# A nanobody against adenylate kinase isoenzyme 6 homolog

The binder covers a largely helical surface of the adenylate kinase isoenzyme 6 homolog from Saccharomycetales, where acidic and hydrophobic side chains lie beside a lysine-bearing loop.

Target: MSKSRRYQPNLLITGTPGCGKSTTCELLQRRLPEYKYYNISDFAKEHDCYDGYDKGRKSHIVDEDKLLDELEPLLRQGKSIIDWHVNDVFPERLIDLVAVLRCDNSVLYDRLHGRKYHDTKIEENMDAEIMGVVLQDALESYAKEIVVELQSDTTEQMDANVDRIVDWQKMWLEQHEDGVTNELEDKQRNSDESGSESNDNEDDPEDANSPDDEFSESESESQE

Starting nanobody: QVQLQESGGGLVQPGGSLRLSCAASGRTDSTLTMSWFRQAPGKEREFVAVAFVSSGRTFYADSVQGRFTVSRDDAKNTVYLQMNSLKPEDTAVYYCAIFIEEDPDRVEDYWGQGTQVTVSA

In silico complex, binder last:
């Protein structure tokens, strides 16, 4: 039985590959130890959420419908830290904060090289970060009030970013003591009656957008 | 095995210019992307510039954007770094690097010995 409301936020940590998402999420989970960390690349592998393999990019093609079928019931519970560079696939109603990590060129190149990416993949990620593709996707998919841009070049900045997210989570709890609805059809300005917690069933969204694992479809994302 | 040889470093006044070069030799079955890095005393190595072989695109660290220009001579397997408007904070050992994919899961690093650049009044 899926919950109709959540009483803890879902925190989406996103950014170009190499901007420090995993490190930030691990630090954040140490501060919020009751939160469940979902690395979506790992989640998709563990739950076999693939629809083929792209030999040109040497990556699996994520089946977004399968991904959301497995993930959405978990997000309805709240208390989630979500880690993925693709941020426009999650239902807006289930995401409470979108933190977009940013990197300077010098930091990004070093980190991507440390990941042993080949030239084409490094170049694509550097272009995407310069053009702000992940930030633009977030701003187009979510209300501006929940999208925050965080510089992530240094360990000190990462620690400060985690502090800001934790502070935001505390403030969210104070502002939503009655929780927030998980329901898609509940988009009215809260005039809908939420006085009783409900275990009502809900419809799942069915539409798929299927970017690659660690790249969205980069040719449409502003390669020159 | 690939070997990298940097040259062109030296002592220069603030506002001055230097041109570094890096020649690759050895097993060069194909044209390889060569990158510039630098390391100042007591600091971690940092990326400076790259000219990608696949596209010809160039990328620069924010701190050198507009002052440094990277270029390639594919016939000689040589990369150049033209450094203009040099500042004391550009003082470092400059390294040339190549990263070769041996197979899908393994990339091997090749580094030159470095060339010292000192910018001092």
């Amino acid at each position: 039985m899926s919950k109709s409301r959540r009483y803890q936020p879902n925190l989406l940590i996103t950014g170009t590959p190499g901007c420090g998402k995993s490190t930030t999420c691990e630090l954040l989970q140490r501060r919020l130890p009751e939160y469940k960390y979902y690395n979506i690349s790992d989640f998709a592998k563990e739950h076999d959420c693939y629809d083929g393999y792209d030999k040109g990019r040497k990556s699996h093609i994520v089946d977004e419908d399968k991904l959301l079928d497995e993930l959405e019931p978990l997000l309805r519970q709240g208390k989630s830290i979500i880690d993925w560079h693709v941020n426009d696939v999650f239902p807006e109603r289930l995401i409470d904060l979108v933190a977009v990590l940013r990197c300077d060129n010098s930091v990004l190149y070093d980190r991507l090289h440390g990941r042993k990416y080949h030239d084409t993949k490094i170049e694509e990620n550097m272009d995407a970060e310069i053009m702000g593709v992940v930030l633009q996707d977030a701003l187009e998919s979510y209300a501006k009030e929940i999208v925050v841009e965080l510089q992530s070049d240094t360990t000190e900045q990462m620690d400060a970013n985690v502090d800001r997210i934790v502070d935001w989570q505390k403030m969210w709890l104070e502002q939503h003591e009655d929780g927030v609805t998980n329901e898609l059809e509940d988009k009215q300005r809260n005039s809908d009656e939420s006085g009783s917690e409900s275990n009502d069933n809900e419809d799942d969204p069915e539409d798929a957008n299927s970017p690659d694992d660690e790249f969205s479809e980069s040719e449409s994302e502003s390669q020159e | 095995q690939v070997q990298l040889q940097e040259s062109g470093g030296g002592l220069v006044q603030p506002g001055g210019s230097l041109r570094l070069s890096c020649a690759a030799s050895g097993r060069t079955d194909s044209t390889l992307t060569m990158s510039w890095f630098r390391q100042a005393p007591g600091k971690e190595r940092e990326f400076v510039a790259v000219a990608f072989v696949s596209s010809g695109r160039t990328f620069y660290a924010d701190s050198v954007q507009g002052r440094f220009t990277v270029s390639r001579d594919d016939a000689k397997n040589t990369v150049y770094l033209q450094m203009n408007s040099l500042k004391p904070e550009d003082t470092a050992v400059y390294y040339c690097a190549i990263f070769i994919e041996e197979d899908p899961d393994r990339v091997e690093d090749y580094w030159g010995q470095g060339t010292q650049v000192t910018v001092s009044a």

Every structure here, and every gain or loss, is computed rather than measured. Numbering is sequential along each chain, not by an antibody scheme. All mutations are in the binder, and each mutant is compared with the incumbent, the best design so far.

## The aromatic side chains of CDR3 and CDR2

In CDR3, F99 rests against the target's H113 and E101 forms a salt bridge with its K58. With F99A and E101W, would the predicted complex be more or less stable?

Result: Less stable, with no reliable binding geometry. Losing the ring, losing the charge or adding tryptophan's bulk could each be responsible.

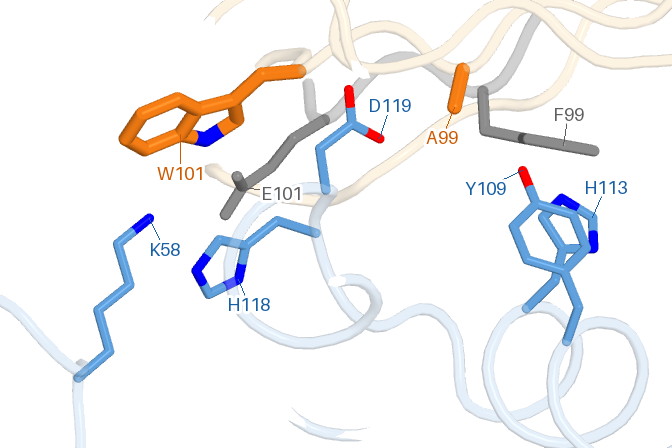
F99A and E101W near target K58 and H113, with old side chains gray, new ones orange and target residues blue. Here and below, any dashes link polar atoms that lie close in one sampled model; the text goes by what most predictions agree on, which may be fewer bonds.

F52 lies against the target's D119, I122 and E123, and F59 against its E123, M126, D127 and I130. Can F52H with F59H be expected to benefit engagement?

Result: No, the pair is predicted to be detrimental, and the binder's placement is uncertain. Histidine is smaller and more polar, so it probably covers isoleucine and methionine less well.

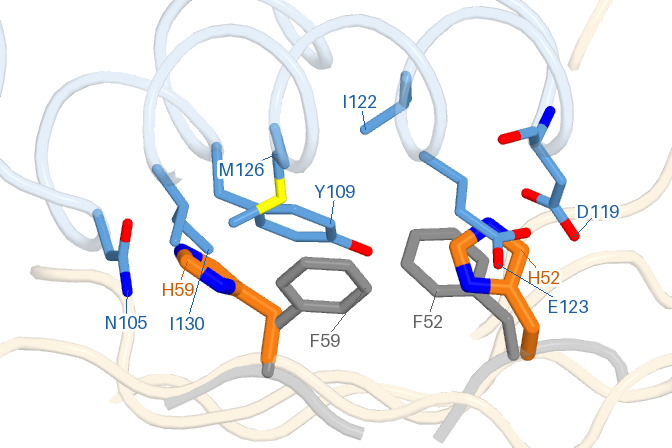
F52H and F59H beside target I122, E123, M126 and I130.

F52 covers the target's I122, while its neighbour V53 has no regular partner. Weaker or stronger in prediction: the binder with F52Y and V53T?

Result: Weaker, without a dependable pose. Both mutations add a hydroxyl, which may be costly to bury or may disturb the loop.

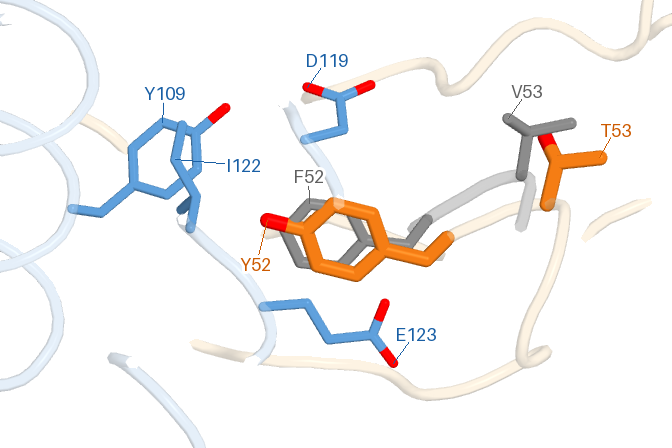
F52Y and V53T with target D119, I122 and E123.

## CDR3 and CDR1 around H113 and D119

F99 meets the target's H113, and the binder's D109 pairs with the target's K116. Would F99R and D109S make the modelled complex more or less stable?

Result: Less stable, and no convincing arrangement emerges. Removing an acid and adding arginine may make CDR3 a poorer match for this lysine-bearing region.

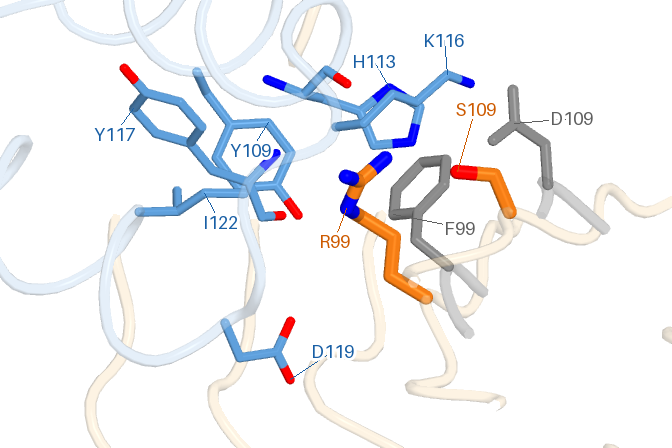
F99R and D109S near target H113, K116 and Y117.

The binder's D105 has no lasting contact, while its D109 makes that salt bridge to K116. Is D105G with D109S predicted to be beneficial?

Result: Yes, and this mutant becomes the incumbent. G105 grazes K116 and S109 has no consistent partner. Framework F47 gains packing with the target's N105 and M126, while T33 loses packing with D119. Shedding two acids may help near an acidic surface. The salt bridge appears dispensable here, which casts suspicion on F99R in the previous mutant.

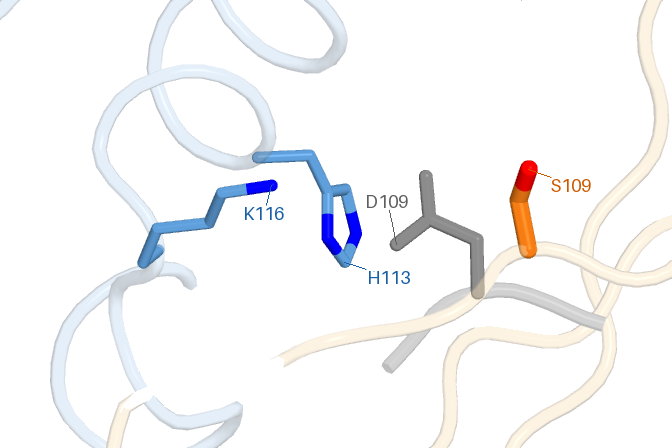
D109S beside target H113 and K116.

In CDR1, T33 hydrogen-bonds to the target's D119, while P104 in CDR3 has no regular contact. Is the binder with T33A and P104E predicted to be weaker or stronger?

Result: Weaker. A33 only brushes the target's Y109, E104 finds no partner, and the binder's S35 stops packing against Y109. The missing threonine hydroxyl is a plausible cause.

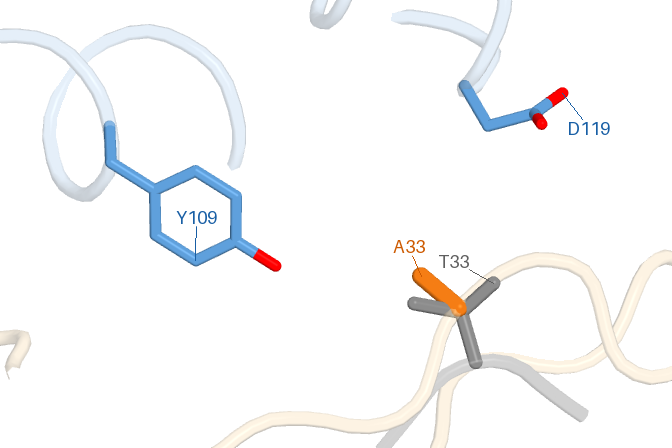
T33A with target Y109 and D119.

## Y109 and the acidic helix

V50 sits against the target's Y109, and R57 lies along its E123 and forms a salt bridge with D127. With V50F and R57N, would the computed complex be more or less stable?

Result: Much less stable, with no trustworthy pose. Phenylalanine may crowd the tyrosine, and asparagine cannot supply arginine's reach or charge.

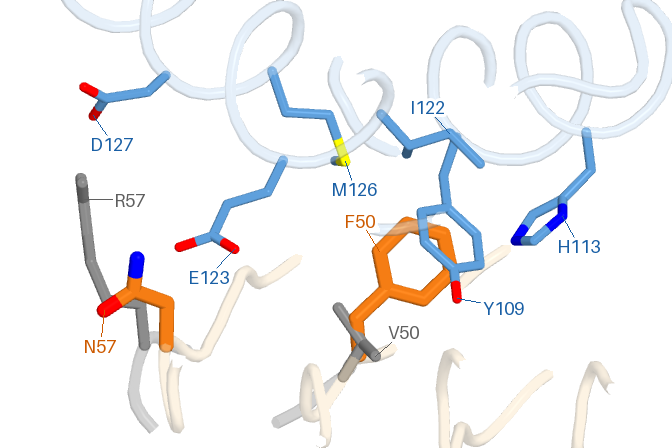
V50F and R57N near target Y109, E123 and D127.

T33 bonds to the target's D119 and F99 leans on its H113. Can T33A with F99R be expected to help engagement?

Result: No, the predicted harm is large, and the binder's position is unresolved. Each mutation has now failed with two different partners, suggesting that the hydroxyl at 33 and a nonpolar residue at 99 are useful, though neither is tested alone.

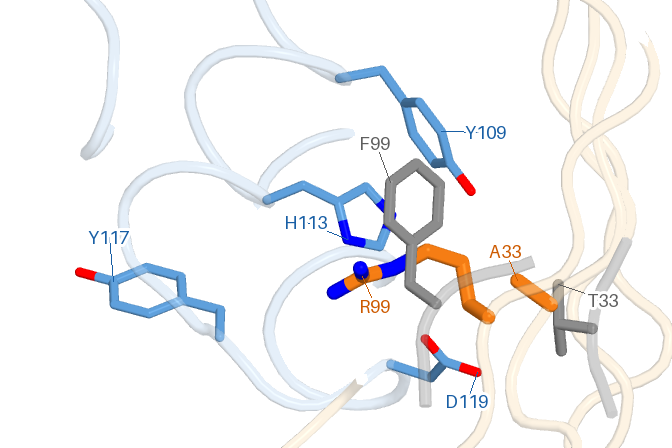
T33A and F99R with target Y109, H113 and D119.

S54 just reaches the target's E123, and S55 hydrogen-bonds to it. Weaker or stronger, as modelled: the binder with S54D and S55K?

Result: Far weaker, with no credible docking arrangement. Aspartate may be repelled by E123, and lysine, despite its complementary charge, may be too long for the serine's place.

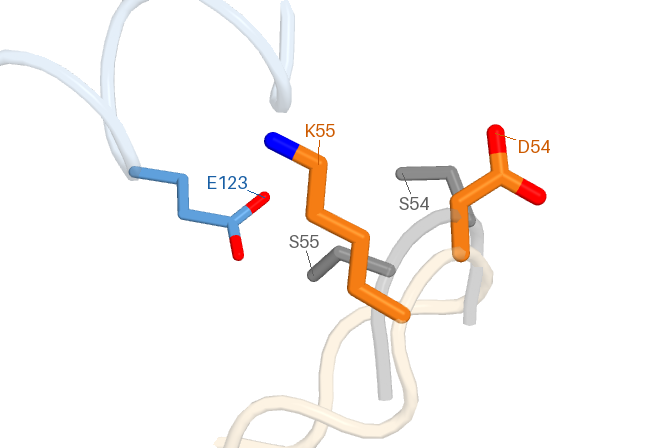
S54D and S55K beside target E123.

## The CDR loops around K116 and H118

Neither I100 nor P104 in CDR3 keeps a contact with the target. Would I100V and P104E leave the predicted complex more or less stable?

Result: More stable, and both enter the incumbent. Neither new residue engages the target, but F99 gains packing with the target's K116 and Y117, and S109 hydrogen-bonds to its H113. S35 loses packing with Y109, and F47 with M126. The benefit may come indirectly from a reshaped CDR3. P104E evidently can be tolerated, adding to the case against T33A.

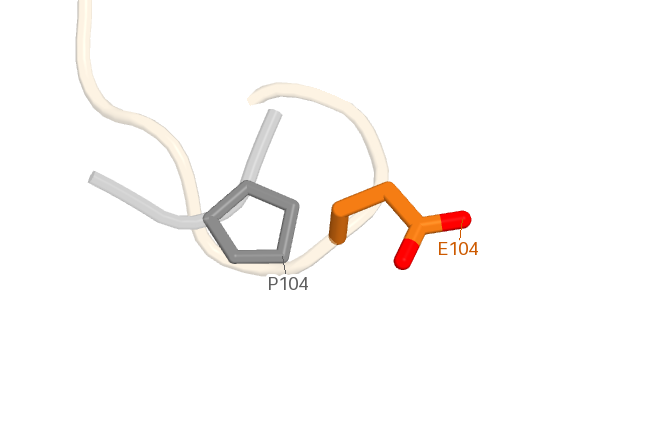
P104E, with no target residue close enough to be drawn.

L32 lies against the target's H118 and D119, and S55 bonds to its E123. Is L32T with S55H expected to be beneficial?

Result: No, it is predicted to be strongly detrimental. T32 loses hold of the target, while H55 packs against E123 and makes a backbone hydrogen bond with it. T33 switches its hydrogen bond from the target's Y109 to D119, and S35 regains contact with Y109. However, R57 loses a salt bridge to E123, and F37 its packing with the target's D110. The new hydrogen bonds apparently cannot offset these losses.

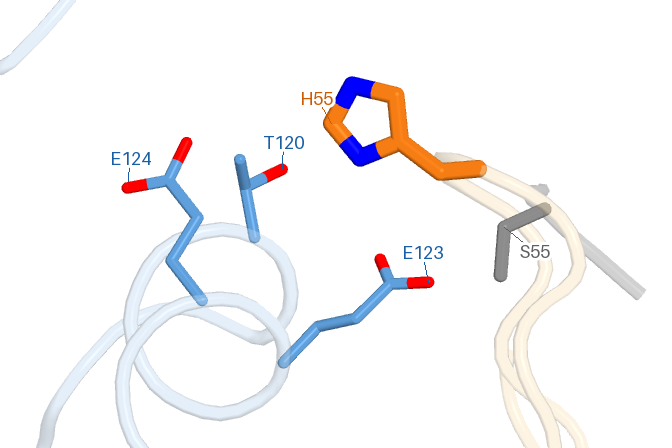
S55H with target T120, E123 and E124.

F52 covers the target's D119, I122 and E123, and V107 nestles against its K116 and H118. Is the binder with F52R and V107Q modelled as weaker or stronger?

Result: Far weaker, and its placement is unreliable. Both mutations replace hydrophobic packing with polar groups. Nearby acids might suit arginine, but I122 probably prefers phenylalanine.

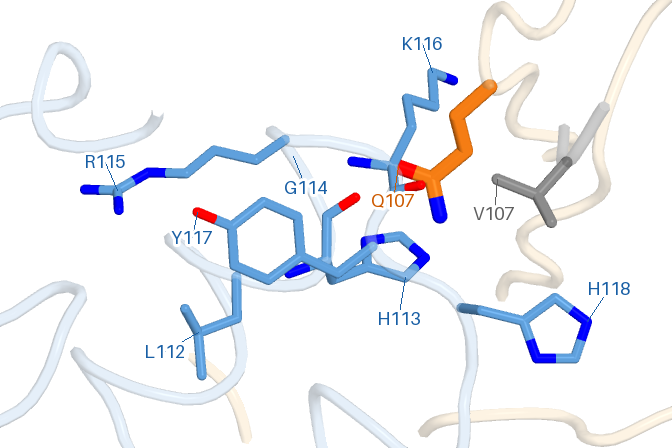
V107Q beside target K116, Y117 and H118.

## The pocket around Y109 and H113

S35 lightly touches the target's Y109, and E101 its H118. With S35Y and E101S, would the predicted complex be more or less stable?

Result: Much less stable, with no well-supported pose. A light contact need not mean spare room, and tyrosine may collide with Y109. Losing the glutamate could also contribute.

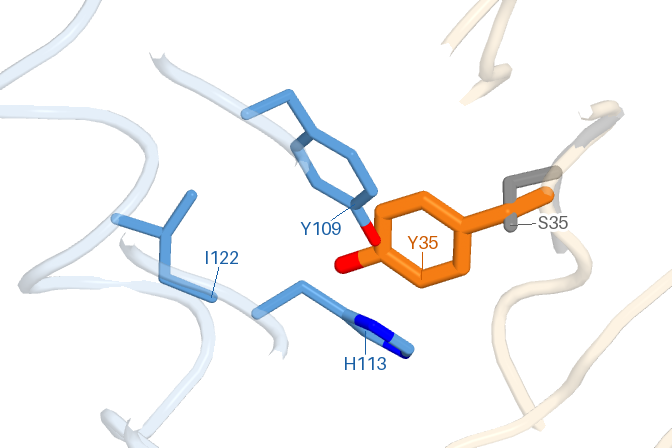
S35Y near target Y109, H113 and I122.

S54 skims the target's D119, while F99 packs against its H113, K116 and Y117. Can S54G with F99L be expected to benefit engagement?

Result: Yes, the pair is predicted to be beneficial and joins the incumbent. G54 has no steady partner, and L99 retains only H113. Framework F37 gains packing with H113 and S35 with Y109, while the binder's S109 and W111 lose their H113 contacts. Leucine may allow closer seating while staying hydrophobic, or glycine may relax CDR2.

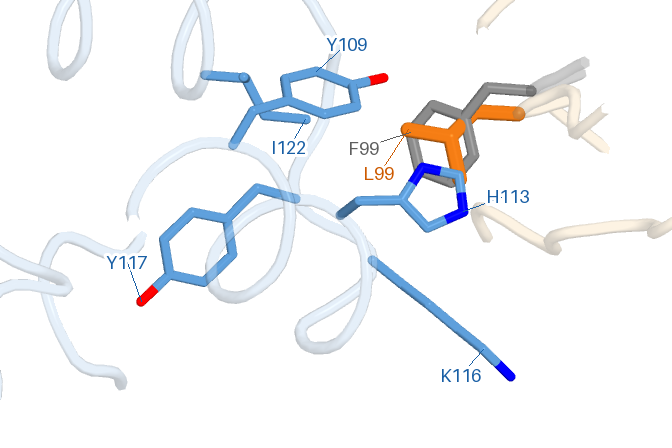
F99L with target Y109, H113, K116 and Y117.

## What this surface wants

The best design carries S54G, F99L, I100V, P104E, D105G and D109S. Its predicted binding is far better than the starting nanobody's, with moderate confidence in the interface.

Final nanobody: QVQLQESGGGLVQPGGSLRLSCAASGRTDSTLTMSWFRQAPGKEREFVAVAFVGSGRTFYADSVQGRFTVSRDDAKNTVYLQMNSLKPEDTAVYYCAILVEEDEGRVESYWGQGTQVTVSA

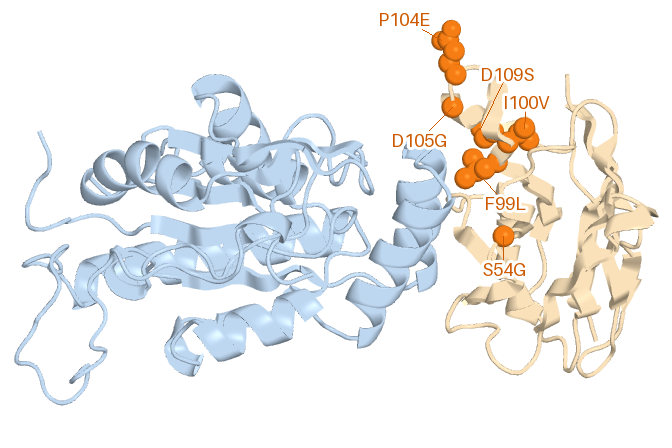
The final complex, with the target pale blue, the binder pale orange and changed side chains as orange spheres.

Because the mutations come in pairs, individual preferences remain inferences. The predictions favor surrounding the target's Y109 with framework aromatics F37 and F47, compact S35 and V50, and the hydroxyl of T33. Along the acidic helix, they favor F52 and F59 over the target's I122, M126 and I130, with S55 bonding to E123 and R57 pairing with E123 and D127.

The target's H113 suits a sizeable hydrophobic residue at binder position 99, leucine or phenylalanine. Its loop from K116 to H118 is held by the binder's nonpolar L32 and V107, with E101 bonding to H118 and E108 pairing with K116.

The predictions argue against bulk at binder positions 35, 50 and 55, an acid at 54, alanine at 33 or 99, and polar replacements for the hydrophobic contacts.